# Designing a minibinder against MJ0582

How can one small protein satisfy a β-strand that offers backbone hydrogen bonds and a neighboring helix that mixes hydrophobic side chains with positive charges? That is the problem posed by this site on MJ0582, an uncharacterized protein from Methanocaldococcus jannaschii.

Target sequence: MKVAIIACQKMVEMGCPGKEACVSCFKAINEKSGAFERYKDVELVAFTTCGGCPGRRFPMRVKLLKTAAGAEAIHIANCTFLQPECPYINFDEICKKLMEELEIPIVFGTHTLVKKGEVVCTCGDNKE

Starting 76-residue binder: GGNYRELDELMKDLFEELQKVKDQSERYEIIKSLVESNPKYSKDPNIKIKVSKNSIEIYFKDEYGREDLDILFFKQ

Co-folded model of the target and the binder:
Amino acid sequence: MKVAIIACQKMVEMGCPGKEACVSCFKAINEKSGAFERYKDVELVAFTTCGGCPGRRFPMRVKLLKTAAGAEAIHIANCTFLQPECPYINFDEICKKLMEELEIPIVFGTHTLVKKGEVVCTCGDNKE
Amino acid sequence: GGNYRELDELMKDLFEELQKVKDQSERYEIIKSLVESNPKYSKDPNIKIKVSKNSIEIYFKDEYGREDLDILFFKQ
Repeated sequence: MKVAIIACQKMVEMGCPGKEACVSCFKAINEKSGAFERYKDVELVAFTTCGGCPGRRFPMRVKLLKTAAGAEAIHIANCTFLQPECPYINFDEICKKLMEELEIPIVFGTHTLVKKGEVVCTCGDNKE
Repeated sequence: GGNYRELDELMKDLFEELQKVKDQSERYEIIKSLVESNPKYSKDPNIKIKVSKNSIEIYFKDEYGREDLDILFFKQ
């Protein structure tokens, strides 16, 4: 499974925890742990951010991860859902539209699976 | 923070060029060519690009002059 990660730019800039890139997302890829346990194999093809508040660029960046990086699944990093969680992007609504357009799963979480609202963005069948 | 306009233009250019590509092995070299040789990006003082053997890192300079990682592409 070729996966890409999209994180909260604010948290990446602040260093979650620490100012450096978040190590937990990359460790989860290397260990095939957390939300990546669902795949037979996993390969990280790209890592990016939402592009900044209020997230106007988030949909375009998600599309780019598929079209440019060849992602077969997209994971929204846990930092997006931490306290305080992102107040700008309606992930349930936006991700539903993006999954319909891109025909790939968008999963909430990296090093842990995140269940947010009524929608778990797991299209189920993209284990390979 | 920072200047995201030029970075958004780069991402749109990548999107447009890479939609035409059917072979995934070509995508990495197209990204590399666009970011290295297009003066619109290579001359921008707010964009730093690091091309390695197996990855392309694009950094954006924030309002404090810090180089924040914007996107990382891995060679497949």

All structures and mutation effects here are inferred from computer predictions, not measured.

Initially, the binder's first helix lies against target residues R57, M60, K63, L64, T67 and A68, while its third strand pairs with the target around V45 and F47. Each variant is made from, and compared with, the template, meaning the best design so far. Mutations always refer to the binder.

## Variant 1

Problem: What follows from L14V/F73M, in the first helix and third strand?

Solution: The pair is disfavored by the calculation. In the template, L14 grazes target L64 and F73 rests on target A69. A shorter side chain and a lost ring may loosen this packing, but the variant cannot be placed reliably.

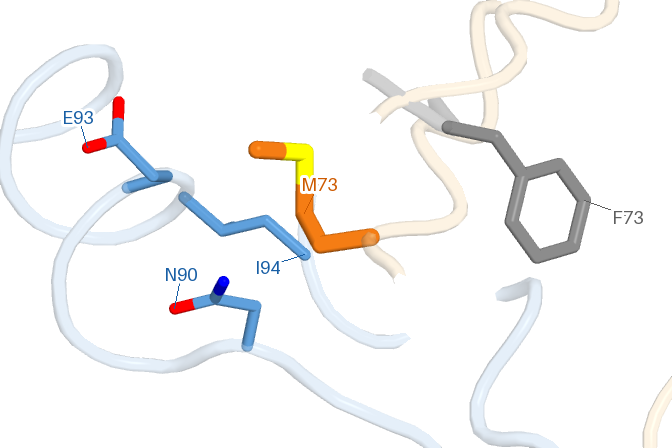
F73M near target N90, E93 and I94, with the old binder overlaid on the new pose, the old side chain gray, the new orange and target residues blue. Only one of the repeated predictions is pictured each time, with dashes for its possible hydrogen bonds; a bond that most other predictions lack is treated as absent in the text.

## Variant 2

Problem: How does D8F/L18Y/D70P fare?

Solution: The calculation disfavors it. Binder D8 and D70 form salt bridges with target R57 and R61, respectively, and binder L18 meets target A68. The new pose is uncertain, though removing both charges and putting proline in a paired strand are plausible costs.

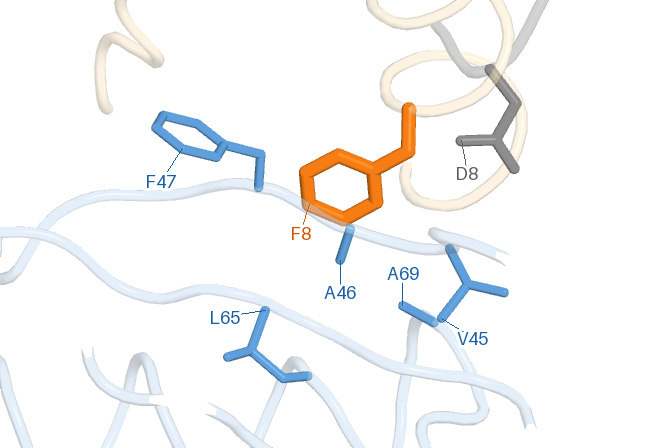
D8F near target V45, F47 and L65, with the old binder overlaid on the new pose.

## Variant 3

Problem: What does D8M/F15H do in the first helix?

Solution: This variant is disfavored and has no dependable pose. Methionine cannot reproduce the salt bridge to target R57, and histidine is more polar than the phenylalanine lying against target K63 and L64. Either change could be responsible.

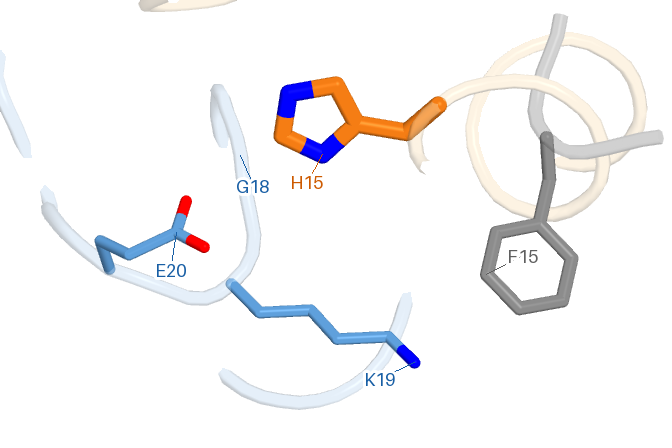
F15H near target G18, K19 and E20, with the old binder overlaid on the new pose.

## Variant 4

Problem: How does Y4F/Q24E/Q76N compare with the template?

Solution: It is disfavored by the calculation. Y4F removes the hydroxyl from a residue that hydrogen-bonds to target Q9 and E13. Q24E adds charge near target K2, and Q76N shortens the terminal residue, which reaches target K2, V45 and A69. Without a trustworthy pose, the cause stays open.

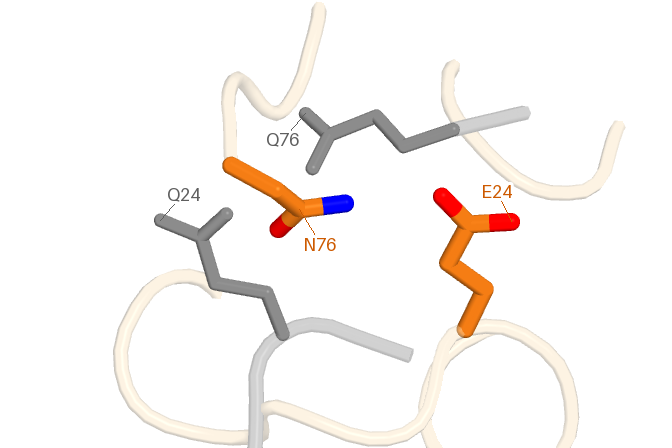
Q76N and Q24E, with the old binder overlaid on the new pose.

## Variant 5

Problem: What is the effect of the larger side chains in G1V/L7W/L18W?

Solution: The calculation disfavors the combination. Binder G1 and L7 only brush target Q9 and R61, while binder L18 sits against target A68. Tryptophans might crowd this helix face, but the modelled placement is too uncertain to tell.

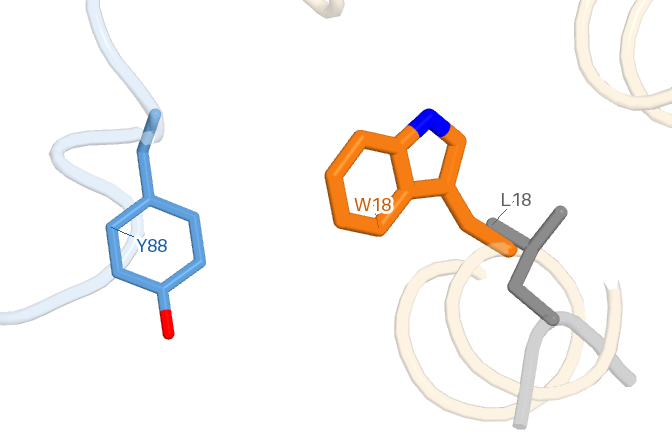
L18W near target Y88, with the old binder overlaid on the new pose.

## Variant 6

Problem: Where does D68S/L72I/Q76N leave the design?

Solution: It is neither favored nor disfavored, so the starting design remains the template. D68S removes a negative charge beside target E13, and L72I alters a residue whose backbone pairs with target F47. Any relief of repulsion brings no clear net gain, and no reliable pose emerges.

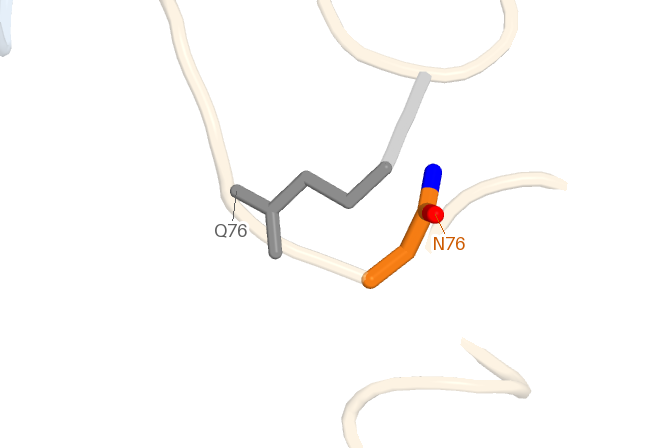
Q76N, with the old binder overlaid on the new pose.

## Variant 7

Problem: What happens with Q19R/L72K/Q76N?

Solution: The calculation strongly favors this variant, which becomes the template. Binder K72 keeps the backbone bond to target F47, while R19 touches target T67 more lightly than glutamine does. N76 gives up target K2, V45 and A69 and only grazes E43.

Elsewhere, binder Q24 now meets target K2 and hydrogen-bonds to the A69 backbone. Binder Y4 gains packing against target R57, and binder F15 loses it against target K63. The gain may reflect this resettling, but no single mutation can be credited.

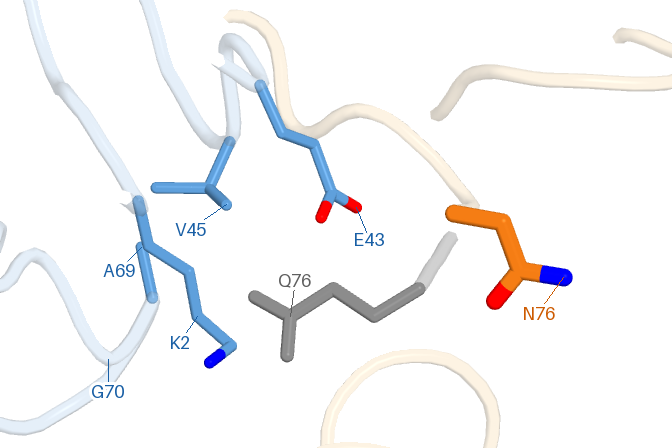
Q76N with target K2, E43, V45, A69 and G70.

## Variant 8

Problem: How does the design respond to R19K/K72I?

Solution: The pair is strongly disfavored. Local contacts do not explain it, since K19 still grazes target T67 and I72 still pairs with target F47. Binder Q24, however, loses target K2 and A69, and binder Y4 shifts from target R57 to Q9, E13 and G51, suggesting a less suitable seating.

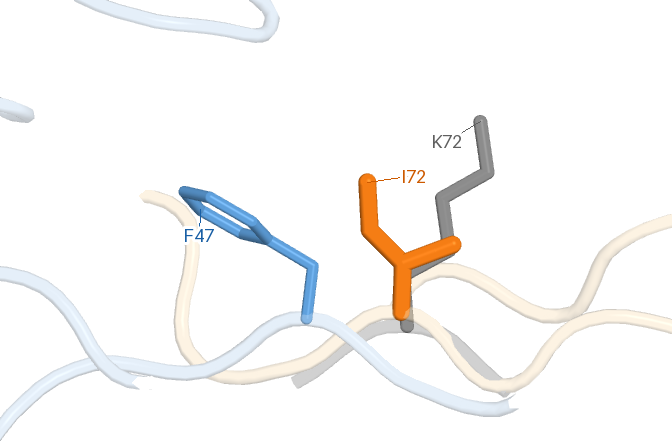
K72I beside target F47.

## Variant 9

Problem: What comes of N46S/K72L?

Solution: The calculation strongly disfavors it. Binder N46 lies in a loop without steady target contact, and K72 bonds to target F47 through its backbone, as leucine also could. The variant's pose is unresolved, and the contacts offer no explanation.

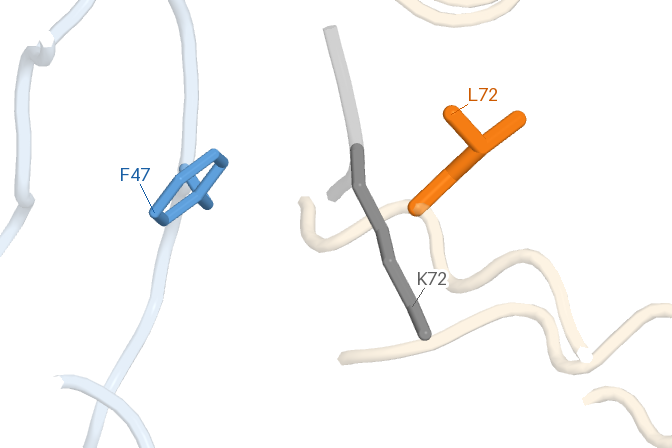
K72L beside target F47.

## Variant 10

Problem: What is the outcome of L7I/F60H/K72I?

Solution: Favored by the calculation, this becomes the template. Binder I7 still brushes target R61, position 60 in the second strand still has no steady target contact, and I72 retains the bond to target F47. Binder F73 gains packing against target A68. Because K72I also occurs in variant 8, the accompanying residues appear to matter, perhaps through the binder's own fold.

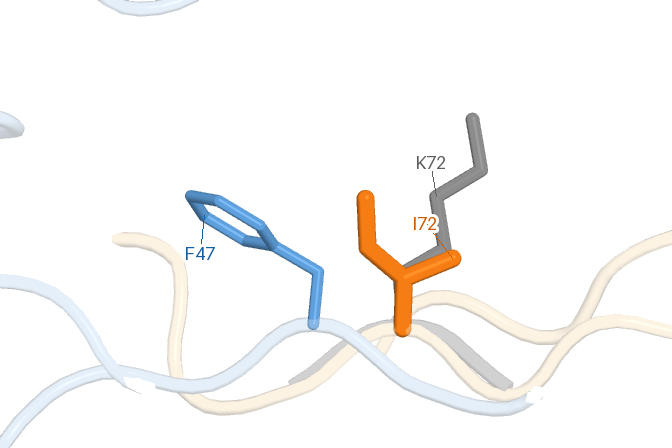
K72I beside target F47.

## Variant 11

Problem: What does I71S/I72F do in the third strand?

Solution: It is strongly disfavored, and the binder adopts a different pose. In the template, I71 rests on target T48 and I72 pairs with target F47. Now S71 pairs with the backbone of target R56 and touches P59, while F72 lies against target P54 and R56. Losing two β-branched residues, which suit strands, may undermine the original pairing.

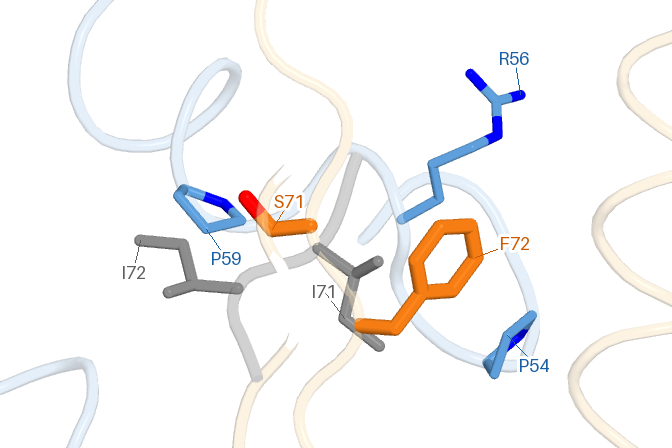
I71S/I72F near target P54, R56 and P59, with the old binder overlaid on the new pose.

## Variant 12

Problem: How does M11F/I72V/N76H compare?

Solution: The calculation has no clear preference, and the template stays. Binder F11 reaches target M60 and R61 as well as L64, and V72 preserves the strand pairing. H76 hydrogen-bonds to target E43 and meets K2 and V45. These additions may be offset as binder F15 loses target M60 and the binder's D70 backbone loses target R61.

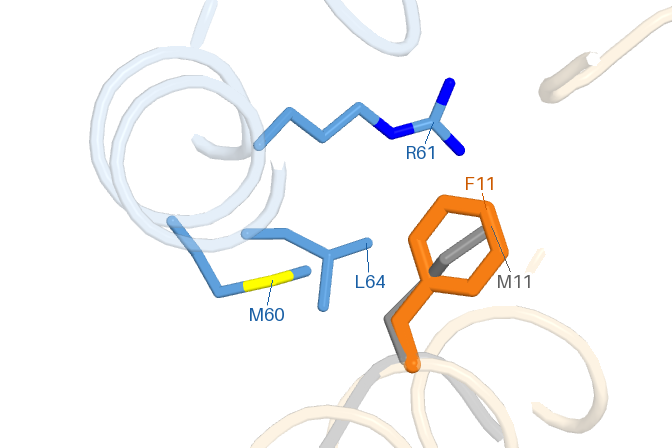
M11F with target M60, R61 and L64.

## Variant 13

Problem: What results from F15Y/D70Q?

Solution: The calculation favors the pair, and both mutations enter the template. Binder Y15 keeps target M60, K63 and T67 but loses L64. Q70 retains backbone bonds to target T48, T49 and R61, and replaces the R61 salt bridge with a hydrogen bond. A neutral partner thus seems sufficient for this arginine, and tyrosine may suit the partly polar helix surface, though neither mutation is tested alone.

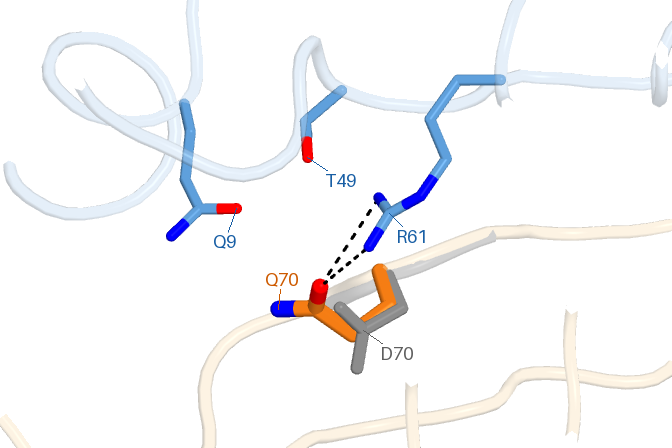
D70Q with target Q9, T49 and R61.

## Variant 14

Problem: How does D8W/Y15H fare?

Solution: It is disfavored by the calculation. Binder W8 lies against target R57 and M60 but forfeits salt bridges to R56 and R57. H15 hydrogen-bonds to target T67 while releasing M60 and K63. Binder Y4 also loses its bond to target Q9 and its packing against R57. New contacts from binder N3 and M11 apparently do not compensate.

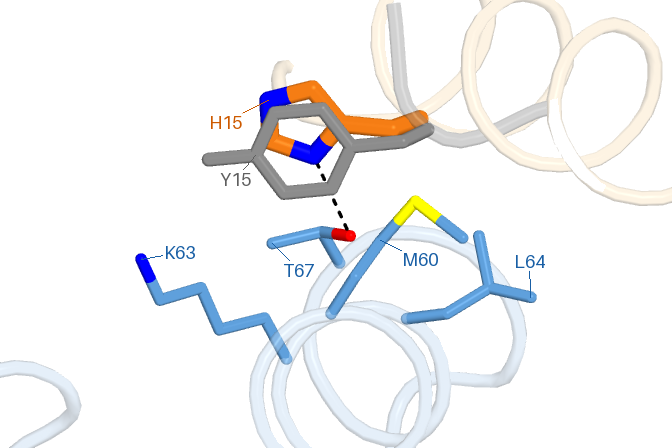
Y15H with target M60, K63, L64 and T67.

## What the target wants

The best design is variant 13, strongly favored over the start and carrying L7I/F15Y/Q19R/F60H/D70Q/L72I/Q76N.

Final sequence: GGNYREIDELMKDLYEELRKVKDQSERYEIIKSLVESNPKYSKDPNIKIKVSKNSIEIYHKDEYGREDLQIIFFKN

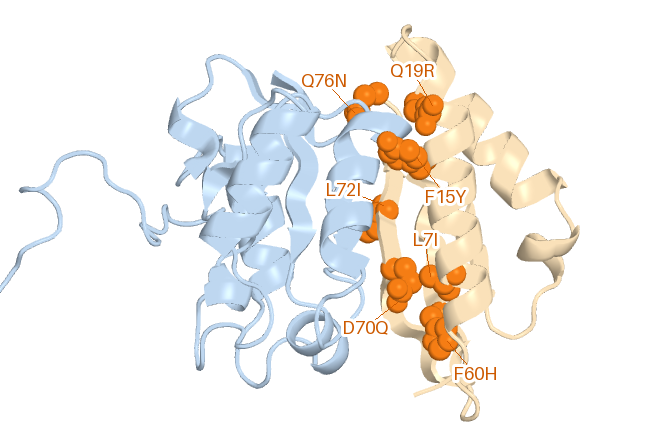
The final complex, with the target pale blue, the binder pale orange and side chains that differ from the start as orange spheres.

The predictions favor a binder strand whose positions 70, 72 and 74 pair with the backbone of target T49, F47 and V45, supported by hydrophobic binder residues L69, I71, F73 and F74. Glutamine or aspartate at 70 supplies a polar partner for target R61. Position 72 accepts lysine or isoleucine, depending on context.

On the binder's first helix, the favored designs keep tyrosine at 4, aspartate at 8 facing target R56 and R57, hydrophobic residues at 11 and 18, and phenylalanine or tyrosine at 15. From the second helix, Q24 and R27 hydrogen-bond to the target backbone at A69 and T67.

Although mutations are only tested in combination, the predictions argue against replacing D8 with a hydrophobic residue, placing histidine at 15 or a large aromatic at 18, and altering the pairing strand with proline at 70 or I71S/I72F.